Q: What is the starting design, and how does it sit on its target?

A: It is an antibody Fv with no reliably predicted placement on its target, a MoaD/ThiS family protein from Chitinophagaceae. All structures and binding effects here are computed, not measured.

Target sequence: MDITVLFFGQLAELADTNETVFQSVIDTDALKIQLQQKYPPFADAAYIIAVNKIVTDQNIPLFNGATVALLPPFSGG

Starting heavy and light chains: VH: EVQLVESGGGLVQPGGSLRLSCAASGYTKSVYWMHWVRQAPGKGLEWVGYNNPNNGYTNYNEKFKGRFTISSDKSKNTAYLQMNSLRAEDTAVYYCSREIYWGGSAYWGQGTLVTVSS VL: DIQMTQSPSSLSASVGDRVTITCRASQAIYDFLAWYQQKPGKAPKLLIYSASTLHTGVPSRFSGSGSGTDFTLTISSLQPEDFATYYCQEYLSGDDTFGQGTKVEIK

Predicted structure:
């Protein structure tokens, strides 16, 4: 099961890439754990998750081929 | 150089069905979505839905759920829009478009006209 | 659902004028806003994506600004070939939404 992760804004600099692939990721909580394991600076980074173009703040399941965008937080103005 | 060509439009009676095709050519390895967008005569653009050809994810404008089905055939590089129970208000030019790397829809076909009339 | 409110619905301007078109999202879409130009009988053409990034080949007189909910397309010096209808689109939500369009008439 492959999940494509796209990094936007300063998150791409933290990851030193614009995209990567994760395997065996069942939900967004598991993704968060694998992100900080693969990219240690993400343990302290703030980011927003969008799955298949939908922003979520809850744990949701991930299916094979899902695209996940990591977005810098928006301050509102 | 991605090129998109819609086909399958034509005249159909109310209650009928029609299948539109969007043939894609050109080479890509990026994350992308294939969208269907329609435009009634003299009106604005209306999003119909999208399909991710790599994983089969499909999402629809709620207005069309149940009547329209979006699918793809990777072996033919072709996306499809199946339209059922057509009504006069479905008369429009139907475009397919390709969104790459969350960068908006950079590639559009020329559209195919669907006319629903007695 | 995210609603996109575009204004004005139409405008008339002369060659050389600075034209601004605005688009407002009902909730934050970050920078996931695109602007399209459409001429009669043609498919839409991408002008700007990510709110402010010019698509390849688009003249530099076009610019986009804004973030979050309020966005602006600017044409710094209107040319005869710029008469068209312009649409904004949010492409972050799973239910992509176009603005209603702005018709720009030259005269």
């Amino acid at each position: 099961m492959d999940i494509t992760v796209l990094f936007f804004g300063q998150l791409a600099e933290l990851a030193d890439t614009n995209e990567t692939v994760f395997q065996s990721v069942i939900d967004t909580d598991a993704l968060k754990i694998q992100l900080q394991q693969k990219y240690p600076p993400f343990a302290d980074a703030a980011y927003i998750i969008a799955v298949n173009k939908i922003v979520t703040d809850q744990n949701i399941p991930l299916f094979n081929g899902a695209t996940v965008a990591l977005l810098p937080p928006f301050s509102g103005g | 150089e991605v090129q998109l060509v819609e086909s399958g439009g034509g005249l159909v009676q109310p209650g009928g069905s029609l299948r539109l095709s969007c043939a894609a050519s050109g080479y890509t390895k990026s994350v992308y979505w294939m969208h269907w967008v329609r435009q009634a005569p003299g009106k604005g653009l209306e999003w119909v839905g999208y399909n991710n050809p790599n994983n089969g994810y499909t999402n629809y404008n709620e207005k069309f759920k149940g009547r329209f089905t979006i699918s793809s055939d990777k072996s033919k590089n072709t996306a499809y829009l199946q339209m059922n129970s057509l009504r006069a208000e479905d008369t429009a030019v139907y475009y397919c478009s390709r969104e790459i790397y969350w960068g908006g829809s950079a590639y559009w076909g020329q559209g195919t006209l669907v006319t629903v009339s007695s | 659902d995210i609603q996109m409110t575009q204004s004005p619905s139409s405008l008339s301007a002369s060659v050389g004028d600075r034209v601004t078109i605005t688009c407002r999202a009902s909730q934050a879409i970050y920078d996931f806003l695109a602007w399209y130009q459409q001429k009669p009988g043609k498919a839409p053409k991408l002008l700007i994506y990510s709110a402010s990034t010019l698509h390849t080949g688009v003249p530099s007189r076009f610019s986009g600004s804004g973030s979050g909910t309020d966005f602006t397309l600017t044409i710094s010096s209107l040319q005869p070939e710029d008469f068209a209808t312009y649409y904004c689109q949010e492409y972050l939500s799973g239910d992509d939404t176009f603005g209603q369009g702005t018709k720009v008439e030259i005269k």

Numbering runs sequentially along each chain, without an antibody numbering scheme.

Q: The first step is light Y30D+L92N+G94S. Which way does predicted binding move?

A: It deteriorates. The substitutions put polar side chains into CDR-L1 and CDR-L3, in place of hydrophobic ones at 30 and 92. Neither design has a settled pose, so contacts cannot explain the drop. The start remains the incumbent.

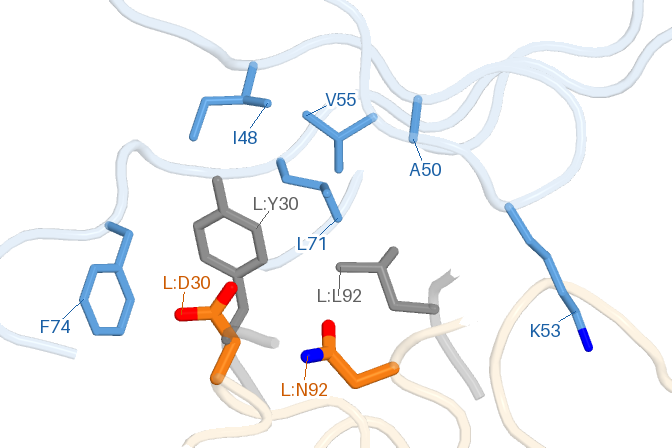
Light Y30D and L92N near target K53, V55, L71 and F74, with old side chains gray, new ones orange and target residues blue. These views use one predicted model apiece and draw its polar contacts as dashes; the text follows the consensus of the predictions, so the two can differ.

Q: Would heavy N55D hurt how the binder sticks?

A: No, it is predicted to help greatly, and it becomes the incumbent. A defined pose appears, in which heavy D55, in CDR-H2, hydrogen-bonds to target N52 and rests against target G65 and A66. Aspartate is about the size of asparagine, but it is charged and accepts hydrogen bonds through both oxygens. That may suit the target's amide and help fix the antibody against these loops.

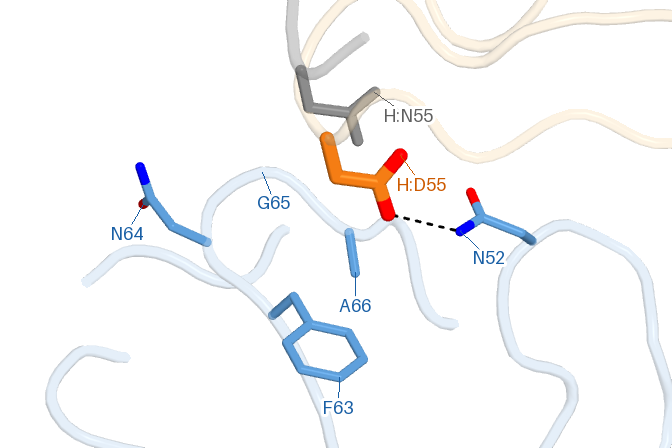
Heavy N55D beside target N52 and the F63 to A66 stretch.

Q: Is complex formation favoured or disfavoured by light Y30M?

A: Favoured, in the prediction, so it joins the incumbent. Both tyrosine and methionine at this CDR-L1 position lie against target F74, but the surroundings shift. Light F32 leaves target F74 and picks up target F8, heavy W102 also reaches F8, and heavy Y57 meets target I54. The flexible methionine may let those rings settle better while keeping its own hydrophobic contact.

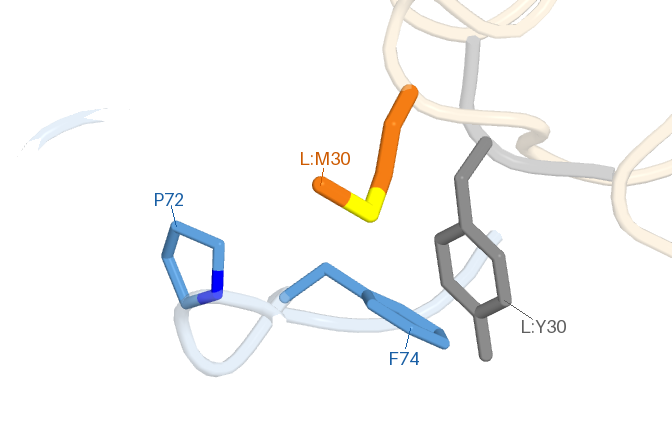
Light Y30M beside target P72 and F74.

Q: Does heavy S30Y+Y50R with light Y91G show enhanced affinity over the incumbent?

A: No, predicted affinity is sharply diminished, and the pose becomes uncertain. In the incumbent, heavy Y50 in CDR-H2 hydrogen-bonds to the backbone of target N52 and lies along target K53. Heavy S30 only grazes target E19, as light Y91 does K53. Putting a positive arginine beside that lysine is a plausible problem, though its effect is not separated from the others.

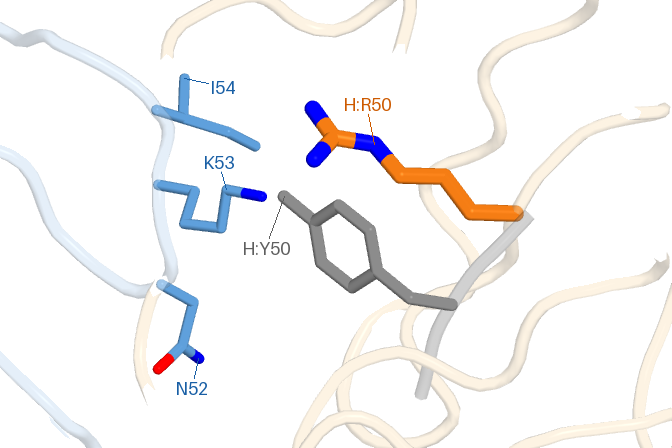
Heavy Y50R beside target N52, K53 and I54.

Q: What is the expected affinity change for heavy D55W+E99R with light D96S?

A: A large decrease, with no dependable pose. Heavy E99 in CDR-H3 and light D96 in CDR-L3 both form salt bridges with target K53 in the incumbent. This step reverses one charge and removes the other, while a bulky tryptophan replaces the aspartate bonded to target N52. Any of these could be costly.

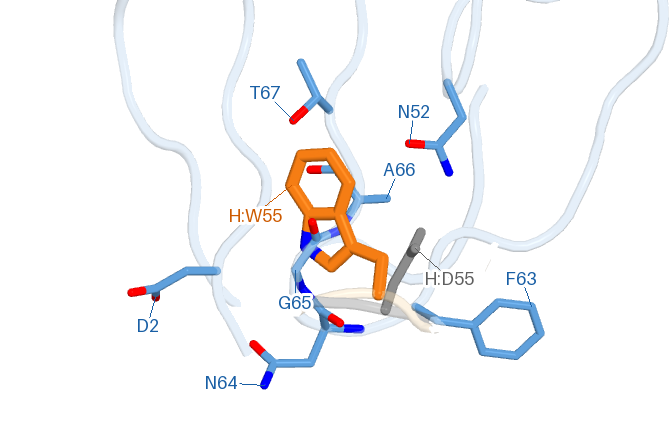
Heavy D55W near target N52, G65 and A66, with the variant laid onto the earlier design's pose.

Q: Which direction does binding take with heavy K29Y+D55N and light M30Y?

A: It is predicted to deteriorate greatly, and the placement is again unclear. Heavy K29 in CDR-H1 has no steady contact to lose. The other substitutions undo both earlier gains, the aspartate at target N52 and the methionine at target F74, which is probably explanation enough.

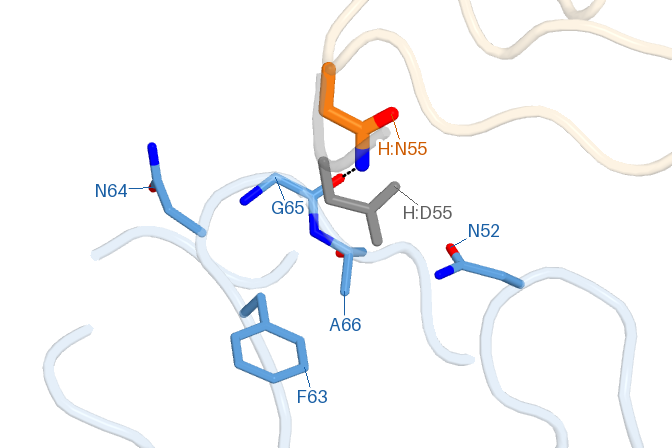
Heavy D55N beside target N52, G65 and A66.

Q: Would heavy N54S+D55H+W102D hurt binding?

A: Yes, it is predicted to hurt badly, leaving no clear pose. Heavy W102 in CDR-H3 normally covers target F8, A50, A69 and L71, a hydrophobic patch on the strands, and also touches K53. A small, charged aspartate is a poor match for that surface. The step also alters heavy N54 and D55, both against target G65, so the blame cannot be assigned to one position.

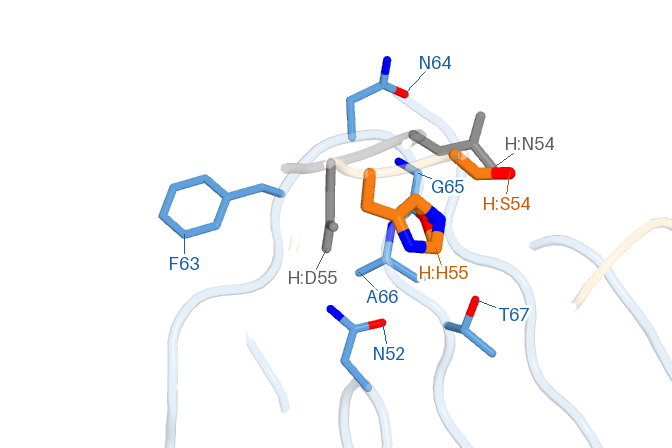
Heavy D55H and N54S near target N52, G65, A66 and T67.

Q: Does heavy N54E+Y101G+W102F favour or disfavour the complex?

A: The prediction disfavours it, though the pose survives. Heavy F102 keeps target F8, K53 and A69 but no longer reaches A50 or L71. Heavy G101 gives up the tyrosine's contact with target E19 and merely brushes F8. Heavy E54 still meets target G65, and light Y91 gains a hydrogen bond involving backbone with target K53. Poorer coverage of the hydrophobic patch is a likely cost, although W102F is not isolated.

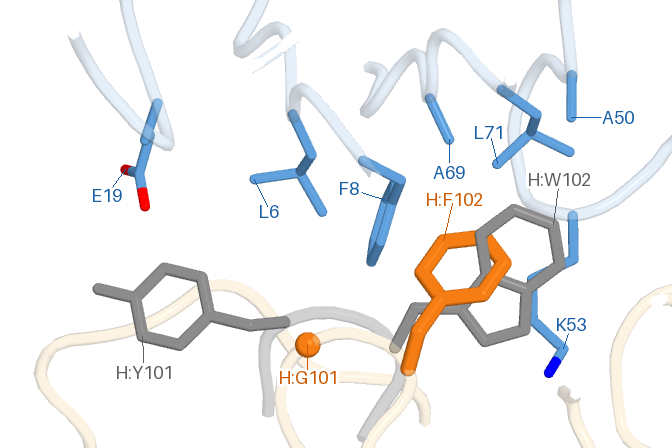
Heavy W102F and Y101G with target F8, E19, A50, K53, A69 and L71.

Q: Is affinity enhanced by heavy D55S alone?

A: No, it is predicted to be much diminished. Serine still touches target G65 but loses A66 and the hydrogen bond to target N52. Heavy W33 also loses its hydrogen bond to that asparagine, and heavy W102 comes off target L71. The short, neutral side chain apparently cannot hold the arrangement that aspartate supports.

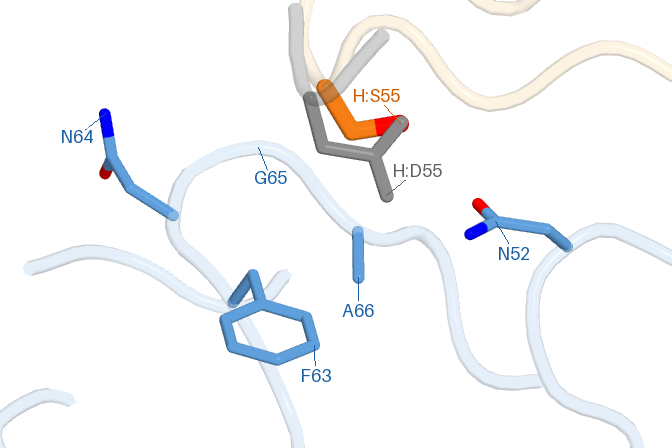
Heavy D55S beside target N52, G65 and A66.

Q: What affinity change is expected from heavy S30F?

A: None to speak of, and the serine stays. It only skims target E19 from CDR-H1, and phenylalanine finds no steady partner. A larger hydrophobic side chain seems to offer little when there is no surface for it to cover.

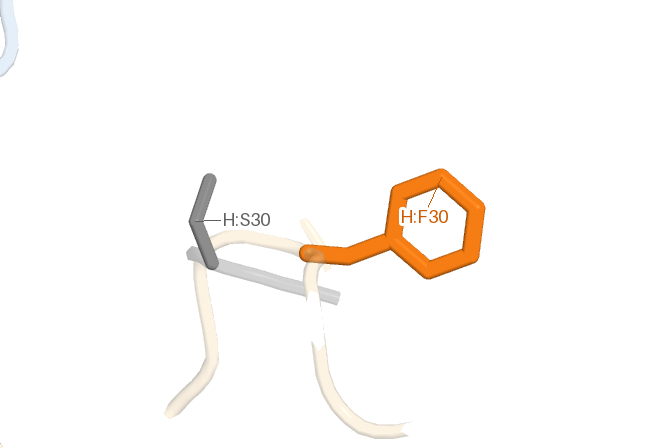
Heavy S30F, with the old binder laid onto the new pose and no target residue close enough to be drawn.

Q: Which way does heavy Y57V send binding?

A: Steeply downward, by prediction. The CDR-H2 tyrosine lies across target N52 and I54, whereas valine reaches only N52. Heavy W33 also stops packing against target N52, and heavy N52 loses its hydrogen bond to the backbone of target G65. The ring's reach seems to steady several neighbouring contacts.

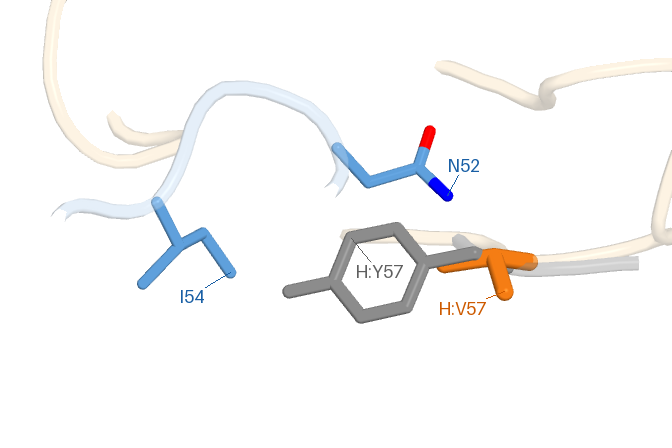
Heavy Y57V beside target N52 and I54.

Q: Would heavy Y50G with light F32L+D96Y hurt?

A: Yes, severely in the prediction, and no trustworthy pose remains. Glycine removes the heavy tyrosine that engages target N52 and K53. Light D96Y removes a carboxylate paired with K53, and leucine replaces the CDR-L1 ring lying on target F8 and L71. Polar and hydrophobic contacts are disturbed together, so their shares are unknown.

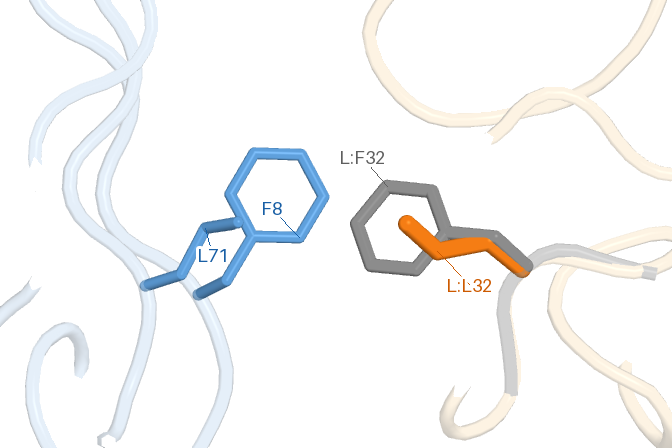
Light F32L near target F8 and L71, with the variant laid onto the earlier design's pose.

Q: Is the complex favoured or disfavoured by heavy D55N on its own?

A: Strongly disfavoured, as modelled. Even with light M30 retained, replacing the aspartate that engages target N52, G65 and A66 leaves the pose unresolved. Since asparagine has nearly the same shape and serine also fares poorly, the carboxylate itself appears to matter.

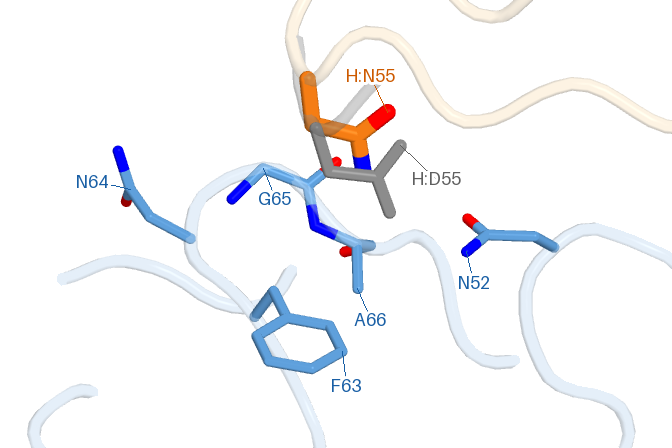
Heavy D55N with target N52 and the F63 to A66 stretch.

Q: Does heavy Y101L give enhanced affinity over the incumbent?

A: No, predicted affinity is comparable, and the incumbent stands. The tyrosine's packing against target E19 gives way to glancing contacts with target L6, F8 and E19. This CDR-H3 position does not seem to need its ring.

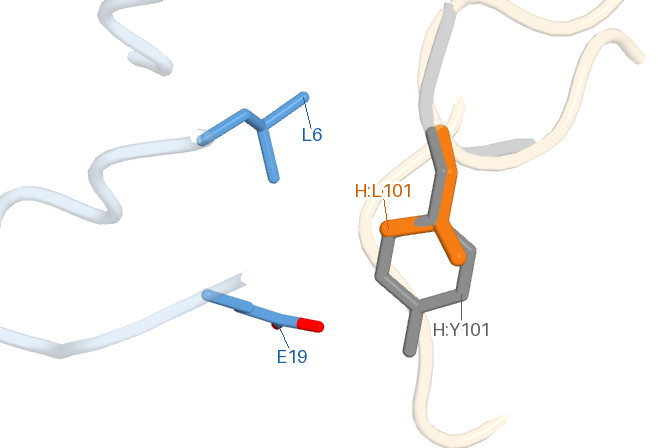
Heavy Y101L near target L6 and E19.

Q: What is the expected affinity change for heavy Y57F+Y101N with light L92F?

A: An increase, and all three substitutions enter the incumbent. Light L92 in CDR-L3 only brushes target K53 and L71, but F92 sits against target V55, L71 and F74. Its neighbour, light S93, now packs against V55 and hydrogen-bonds to its backbone. Heavy F57 keeps target N52 and I54 without the hydroxyl, while heavy N101 lightly touches target L6, F8 and E19. Fuller hydrophobic packing by F92 is a plausible source of the gain, but no variant isolates it.

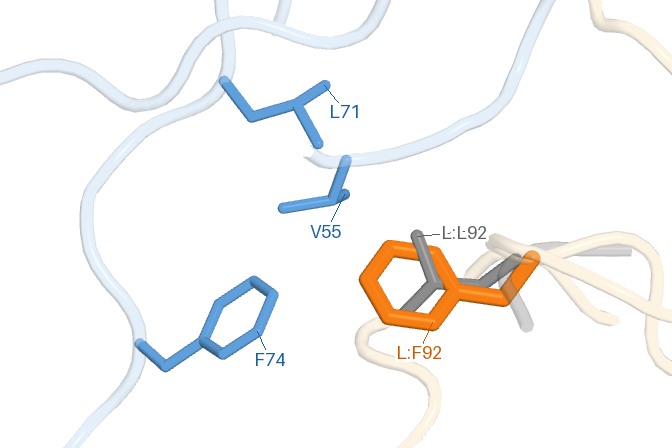
Light L92F with target V55, L71 and F74.

Q: In which direction does light S93G move binding?

A: No real change is predicted, so serine stays. The contacts with target V55 disappear, and heavy E99 stops packing against target K53. Meanwhile, light G93 and G94 make backbone-to-backbone hydrogen bonds with K53. The more flexible loop may be trading one set of contacts for another of similar value.

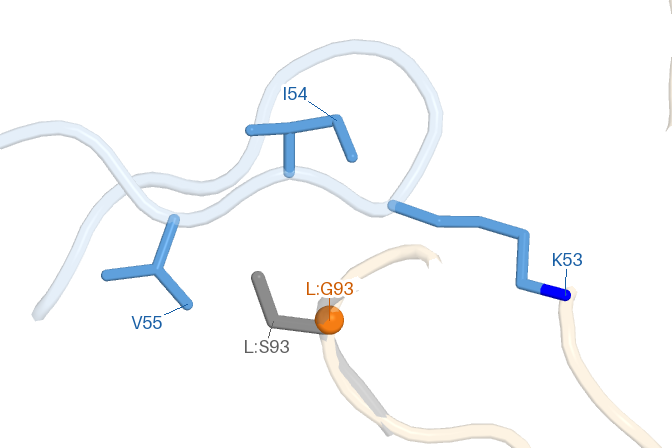
Light S93G beside target K53, I54 and V55.

Q: Which design is best overall?

A: The one carrying heavy N55D+Y57F+Y101N and light Y30M+L92F. It has a confidently modelled interface and is predicted to bind far better than the start.

Final sequences: VH: EVQLVESGGGLVQPGGSLRLSCAASGYTKSVYWMHWVRQAPGKGLEWVGYNNPNDGFTNYNEKFKGRFTISSDKSKNTAYLQMNSLRAEDTAVYYCSREINWGGSAYWGQGTLVTVSS VL: DIQMTQSPSSLSASVGDRVTITCRASQAIMDFLAWYQQKPGKAPKLLIYSASTLHTGVPSRFSGSGSGTDFTLTISSLQPEDFATYYCQEYFSGDDTFGQGTKVEIK

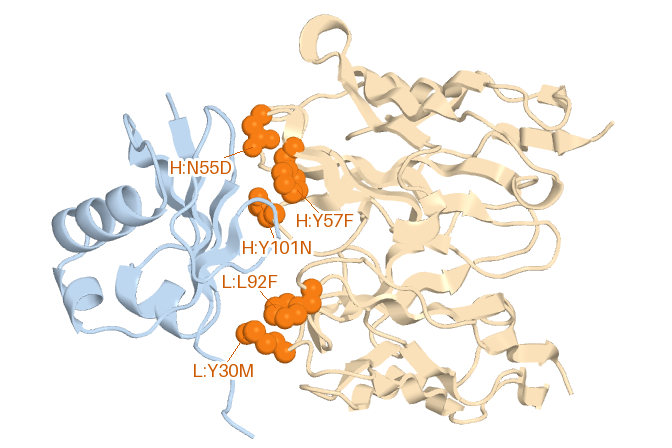
The whole final complex, with the target pale blue, the binder pale orange and side chains that differ from the start as orange spheres.

Q: What does this target want from a binder?

A: Around target N52 and G65, the predictions favour aspartate at heavy 55 and an aromatic ring at heavy 57 that reaches target I54. These have the clearest support from single substitutions, along with methionine at light 30 against target F74. Heavy W33, Y50 and N52 complete the hydrogen bonding around target N52.

The favoured design also pairs target K53 with acidic heavy E99 and light D96. It covers the hydrophobic surface of target F8, A50, V55, A69, L71 and F74 with heavy W102, light F32 and light F92. Evidence for these comes from contacts and combined substitutions, so their individual worth is less certain.

Heavy 30, heavy 101 and light 93 tolerate the single substitutions tried. The predictions argue against replacing heavy D55 or shrinking heavy 57 to valine and, more tentatively, against removing the acids around target K53, placing positive charge beside it, or reducing the rings over the hydrophobic patch.